Mutating a minibinder against Vibrio ComE operon protein 1

The target is ComE operon protein 1 from Vibrio.

Target sequence: MLRNLFIIFFVLSLSYHVSYAQSTDGSEVAIQTKVLAVDVNSASAEEMAAIFKGIGLKKAQAIVDYRNEHGVFKSVEDLTLVKGIGPSLLERNNVFIRLQ

Starting binder sequence: SSEEEEEKLIDEIEEHLQELRDLIFEIAASGGKENPESQEMYDAIKEILQQYIEFLKDSKNPELQSLRKYAKFLIRIIDVLQ

Predicted complex (target, then binder):
Amino acid sequence: MLRNLFIIFFVLSLSYHVSYAQSTDGSEVAIQTKVLAVDVNSASAEEMAAIFKGIGLKKAQAIVDYRNEHGVFKSVEDLTLVKGIGPSLLERNNVFIRLQ
Amino acid sequence: SSEEEEEKLIDEIEEHLQELRDLIFEIAASGGKENPESQEMYDAIKEILQQYIEFLKDSKNPELQSLRKYAKFLIRIIDVLQ
Repeated sequence: MLRNLFIIFFVLSLSYHVSYAQSTDGSEVAIQTKVLAVDVNSASAEEMAAIFKGIGLKKAQAIVDYRNEHGVFKSVEDLTLVKGIGPSLLERNNVFIRLQ
Repeated sequence: SSEEEEEKLIDEIEEHLQELRDLIFEIAASGGKENPESQEMYDAIKEILQQYIEFLKDSKNPELQSLRKYAKFLIRIIDVLQ
């Protein structure tokens, strides 16, 4: 019963955010960098997926799996060694990426 | 099959959460803390995220639990931006 009501709220919320899905790429980045930067060597997949644009949970999990298997990333460019993470995706998120 | 139905549910929740993620950052870019309309939208988004968190609380499926954690991080992002 409650799960059906939750699904109904899910459907209703789709129309709400569609009217707000406009282009906002790039310009929002400067406000967010100091507070929302993510250490790719320690952050969870869920945290990286929430902060990084264009990286969903599957790609974020691939980052975690890679560092668990191969050790910590030594540079931001080493993220491109993860399957599905290309240079354009990296550049788009550069201001959110931290290495420790 | 029930596996196929659960995978479709996972995909739909993930897609919606990603759309909410993008909306959170659009709101931050357009108005932020001094705009009362922006604050109302953040409150509405947090309500939806809390409903996802509650809906998913007892699932044993690891992908659904990852979506639950993702929703919790989105709330933390709103709390920073709001």

Nothing here was measured in the lab; structures and outcomes alike are computed predictions.

The first trial puts isoleucine in place of Val80, in the binder's third helix. Predicted binding is unchanged. Valine lies against the target's Val35 and Leu36, whereas isoleucine keeps only Leu36. The binder settles a little differently, picking up contacts near the target's N-terminus while its Ile77 leaves target Leu36, and the exchanges appear to cancel. The starting design remains the incumbent, the best so far.

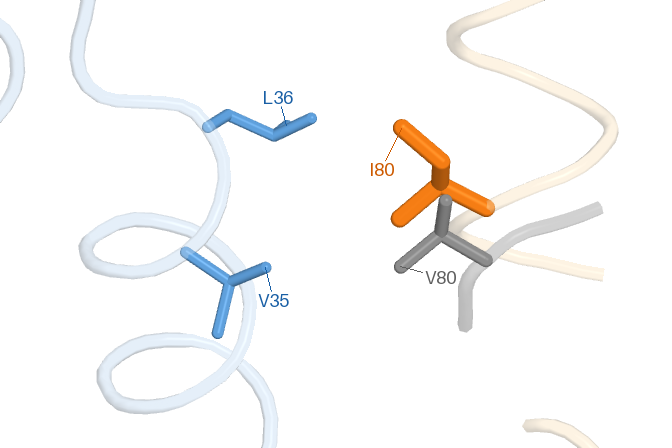
Isoleucine in place of binder Val80, near target Val35 and Leu36, with the old side chain gray, the new one orange and target residues blue. Each close-up shows one of several predicted models, with close polar atoms joined by dashes; the text counts only contacts that most of the models share.

The second trial changes the first helix, with asparagine in place of Glu19 and glutamate in place of Arg21. Predicted binding is sharply reduced, and no reliable complex emerges. Glu19 has no lasting contact, but Arg21 hydrogen-bonds to the backbone of target Ala50 and Ile51 and rests against Ala50 and Lys53. Glutamate is shorter and cannot donate hydrogen bonds to backbone carbonyls, so position 21 is the likelier cause, though neither mutation is tested alone.

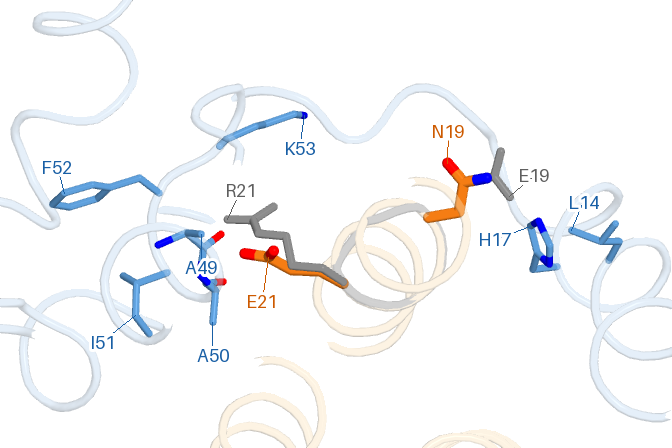
Glutamate at binder position 21 and asparagine at 19, laid onto the earlier pose, with target residues including Ala50, Ile51 and Lys53.

Next come isoleucine in place of Met41, in the second helix, and proline in place of Leu74, in the third. The pair reduces predicted binding and leaves the placement uncertain. Met41 has no stable hold on the target, while Leu74 sits on target Ala50. Proline may both remove that hydrophobic contact and distort the helix carrying it.

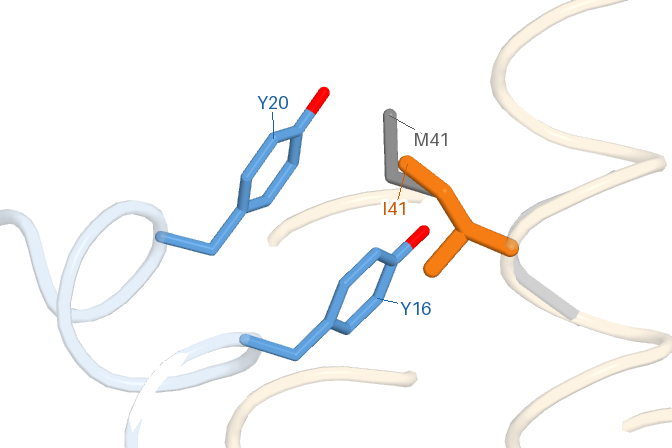
Isoleucine in place of binder Met41, laid onto the earlier pose near target Tyr16 and Tyr20.

With proline in place of Lys33, the fourth trial leaves predicted binding unchanged. This binder residue lies in a loop, and neither side chain engages the target consistently. Loops generally accommodate proline more easily than helices do, and the binder's position shifts without evident cost. The mutation is not kept.

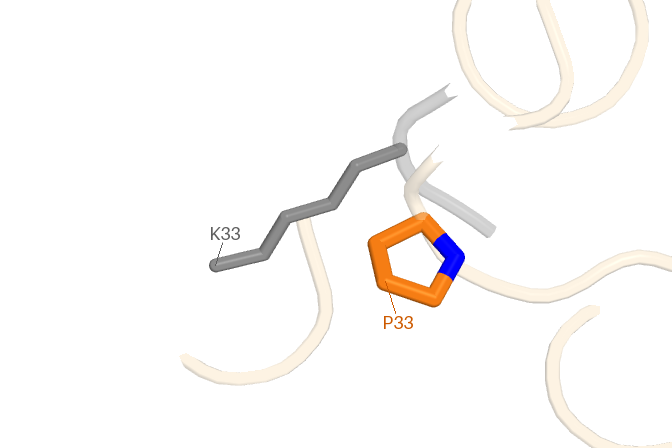
Proline in place of binder Lys33, with no target residue near enough to be drawn.

The fifth trial has leucine in place of Phe25 and glutamine in place of Glu37. Predicted binding is greatly reduced, with no dependable docking arrangement. From the first helix, Phe25 leans on target Leu36, while Glu37 in the second has no regular partner on the target. Leucine is still hydrophobic but may be too small to replace the ring, although a part for Gln37 cannot be excluded.

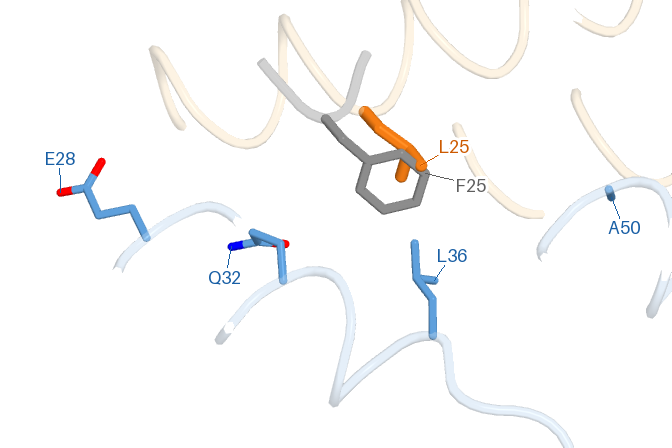
Leucine in place of binder Phe25, with target Glu28, Gln32, Leu36 and Ala50.

Aspartate in place of Glu19 and tryptophan in place of Phe55 make up the sixth trial, and predicted binding is essentially unchanged. Position 19 stays out of the interface. Phe55, in the second helix, touches target Arg3, and tryptophan gives up that contact as the binder repositions. The contact therefore looks dispensable, and the incumbent stands.

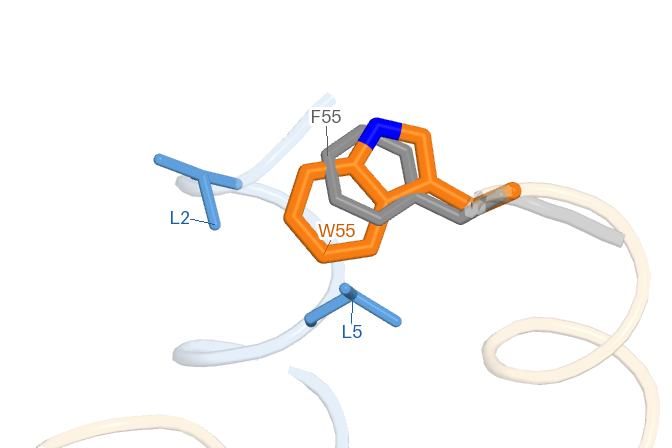
Tryptophan in place of binder Phe55, with the old binder laid onto the new pose near target Leu2 and Leu5.

The seventh trial introduces glutamate in place of Leu23 and arginine in place of Tyr70. The result is a large reduction in predicted binding, without a trustworthy pose. Leu23 makes no persistent contact, but Tyr70, in the third helix, covers target Glu46, Ala49 and Ala50. Arginine might pair with Glu46, yet its charged tip is a poor match for two alanine methyl groups.

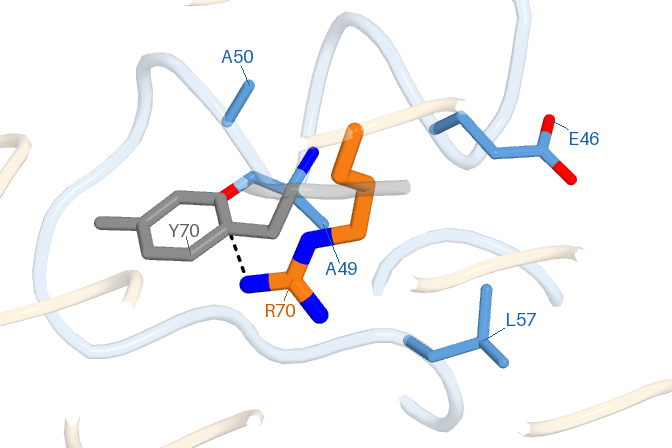
Arginine in place of binder Tyr70, with target Glu46, Ala49, Ala50 and Leu57.

Arginine in place of Tyr70 returns in the eighth trial, alongside glycine in place of Ala29. Predicted binding is again greatly reduced and the pose unresolved. Ala29 only grazes target Glu28, though glycine could loosen the first helix. Two similar losses sharing one mutation point toward Arg70, and suggest that this patch prefers an uncharged partner.

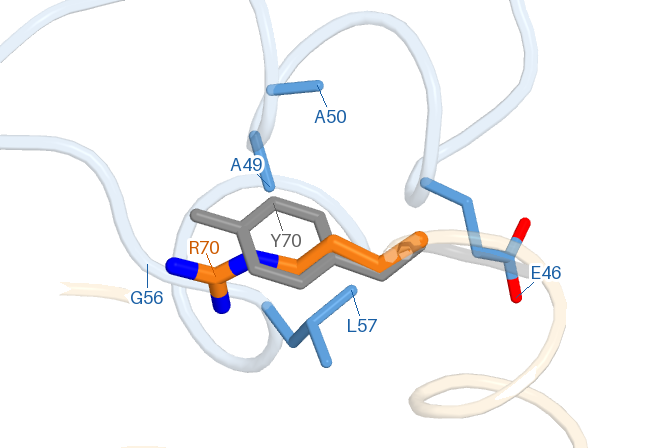
Arginine in place of binder Tyr70, laid onto the earlier pose among target Glu46, Ala49, Ala50, Gly56 and Leu57.

The ninth trial combines isoleucine in place of Tyr70 with isoleucine in place of Val80. Predicted binding is greatly improved. Ile80 again keeps target Leu36 and loses Val35, and since it made no difference alone, Ile70 probably supplies the gain. It covers the same Glu46, Ala49 and Ala50 as tyrosine, but a compact, branched side chain may let the helices seat better.

As the binder shifts, its Asp22 forms a salt bridge with target Lys53 and its Ser66 reaches target Leu57, while its Arg21 loses the hydrogen bond to target Ala50. Both mutations pass into the new incumbent.

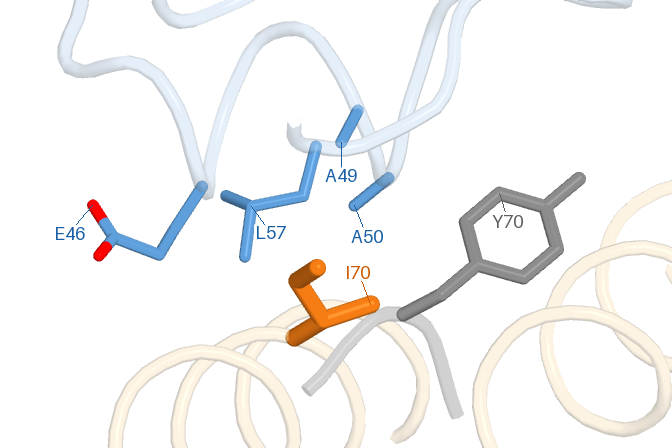
Isoleucine in place of binder Tyr70, with target Glu46, Ala49, Ala50 and Leu57.

The tenth trial stays on the third helix, with isoleucine in place of Phe73 and lysine in place of Arg76. This improves predicted binding. Phe73 lies along target Glu46 and Glu47; isoleucine keeps both and adds Ala50, extending the aliphatic cover beside binder Ile70. Elsewhere, binder Ala44 meets target Phe10. Neither residue at 76 holds a contact, so Ile73 is the more plausible contributor, but the two are untested separately and both are carried forward.

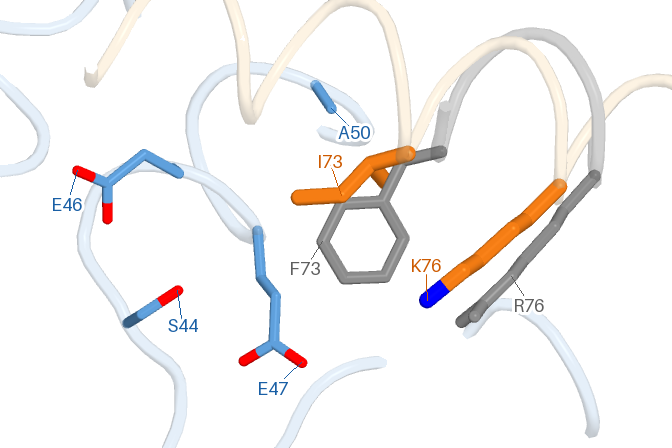
Isoleucine at binder position 73 and lysine at 76, with target Ser44, Glu46, Glu47 and Ala50.

In the eleventh trial, alanine in place of Glu26 and lysine in place of Glu47 leave predicted binding unchanged. Binder Glu26 merely brushes target Ser15, Val18 and Ser19, and alanine just as lightly brushes Gln22. Binder Glu47 rests on target Ile7, a contact that lysine drops. These interactions with the target's N-terminal region seem to count for little, and the incumbent is retained.

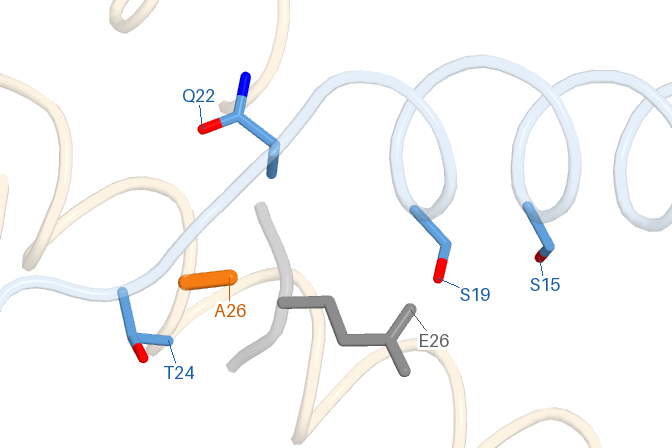
Alanine in place of binder Glu26, with target Ser15, Ser19, Gln22 and Thr24.

Proline in place of Leu23 and leucine in place of Ala28, both in the first helix, form the twelfth trial. Predicted binding is reduced. Leu23 touches target Ser15 in the incumbent, and proline does not. Leu28 reaches target Leu36, where alanine had no steady contact, and in the shifted pose binder Phe25 gains target Ile51 while binder Ala44 leaves target Phe10. The contacts alone do not explain the loss; disruption of the helix by proline may outweigh the added packing.

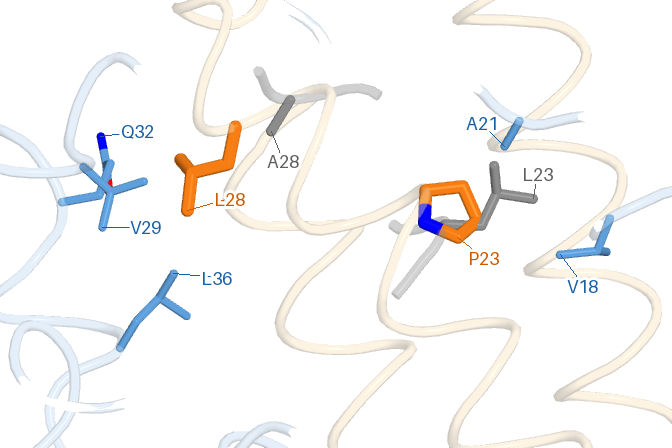
Proline at binder position 23 and leucine at 28, with the old binder laid onto the new pose near target Val18, Ala21, Val29, Gln32 and Leu36.

The thirteenth trial makes a single mutation, aspartate in place of Glu14, and predicted binding is improved. Glutamate already hydrogen-bonds to the backbone of target Leu57. Aspartate, one methylene shorter, keeps that bond and also nestles against Gly56 and Leu57, apparently drawing the first helix closer. Binder Glu7 and Asp11 now form salt bridges with target Lys58, and binder Gln18 meets target Gly56. Although binder Ile48 and Ile77 lose touch with target Val11 and Ile51 respectively, this becomes the incumbent.

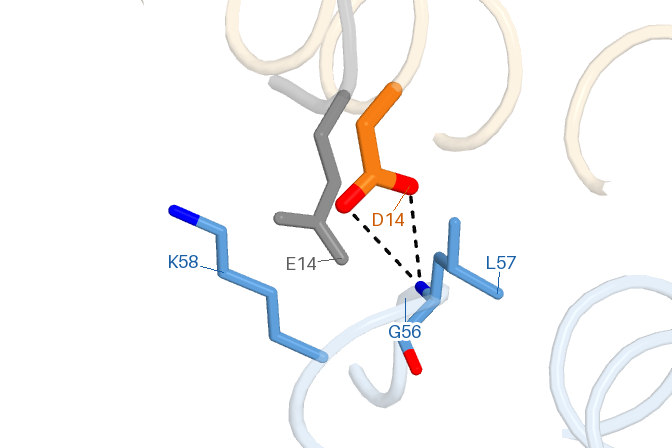
Aspartate in place of binder Glu14, with target Gly56, Leu57 and Lys58.

The fourteenth trial places phenylalanine in place of Leu20 and valine in place of Ile80. Predicted binding stays unchanged, as does the incumbent. Position 20 has no stable target contact with either side chain, and valine loses isoleucine's contact with target Leu36. As in the first trial, the choice between these two residues at 80 seems to matter little.

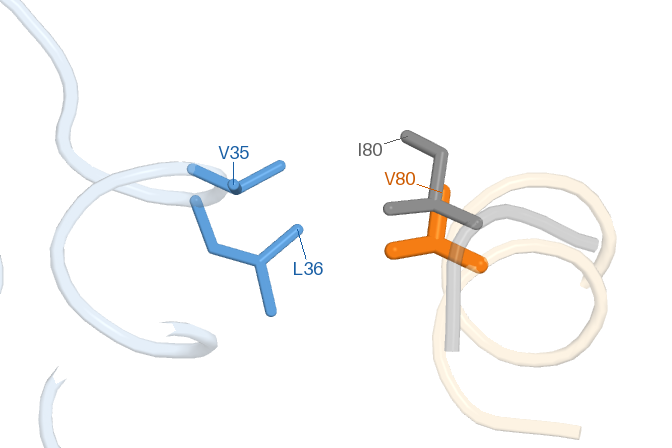
Valine in place of binder Ile80, with target Val35 and Leu36.

With lysine in place of Asp22 and tryptophan in place of Leu81, predicted binding is unchanged in the fifteenth trial. Lysine gives up the salt bridge to target Lys53, while tryptophan, near the binder's C-terminus, meets target Gln32 and Leu36 just as leucine does. Binder Arg21 loses contact with target Phe52 but also escapes the nearby positive charge of Lys53, and binder Ile77 leaves target Ala50. The salt bridge appears expendable, unless other changes offset its loss. Neither mutation is kept.

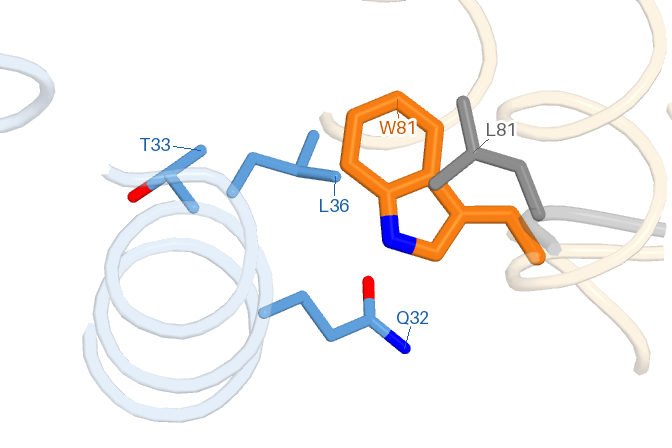
Tryptophan in place of binder Leu81, with target Gln32, Thr33 and Leu36.

The sixteenth trial uses tryptophan in place of Phe25 and methionine in place of Ile70, which together reduce predicted binding. Tryptophan keeps phenylalanine's contacts with target Leu36 and Phe96 and adds Val29 and Lys53. Methionine keeps target Ala49 and Ala50 but loses Glu46 and Leu57. Binder Arg21 trades its backbone hydrogen bond at target Ile51 for bonds at Ala49 and Phe52, and the salt bridge from binder Asp22 disappears. Either the larger ring or the more flexible methionine could upset the fit.

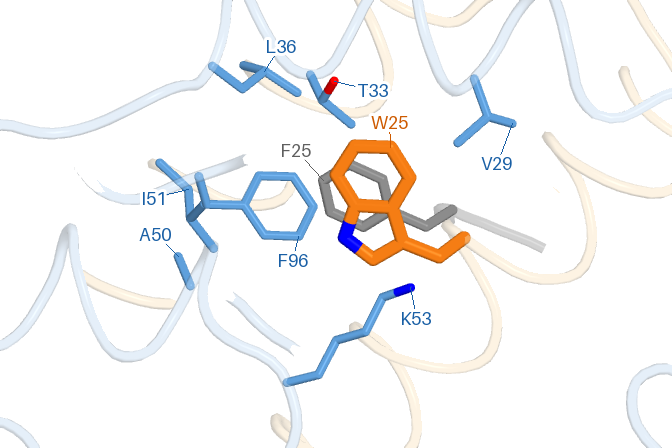
Tryptophan in place of binder Phe25, with target residues including Val29, Leu36, Lys53 and Phe96.

The best design overall is that of the thirteenth trial, carrying Asp14, Ile70, Ile73, Lys76 and Ile80. Its interface is confidently modelled, and its predicted binding is greatly improved over the start.

Final binder sequence: SSEEEEEKLIDEIDEHLQELRDLIFEIAASGGKENPESQEMYDAIKEILQQYIEFLKDSKNPELQSLRKIAKILIKIIDILQ

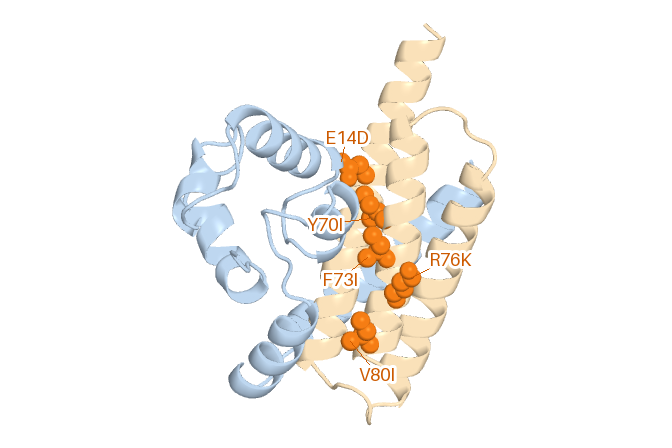
The final complex, with the target pale blue, the binder pale orange and side chains that differ from the start shown as orange spheres.

The predictions favor compact hydrophobic side chains on the binder's third helix, facing the target surface from Glu46 to Ala50: isoleucine at 70 and probably at 73, supported by Leu74 and Ile77. On the first helix, they favor a short acidic residue at 14 against the backbone of target Leu57, with acids at 7 and 11 facing target Lys58. Binder Arg21, bonding to the target backbone at Ile51, and Phe25, against target Leu36 and Phe96, look worth preserving, though both were changed only in paired mutations.

Binder positions 80 and 81 tolerate some variation in hydrophobic size, and contacts with the target's N-terminal helix appear secondary. The predictions argue against a positive charge at 70, a negative one at 21, and proline within the contacting helices. Nor do they reliably reward extra bulk; this target seems to prefer side chains that let the binder's first and third helices lie close against it.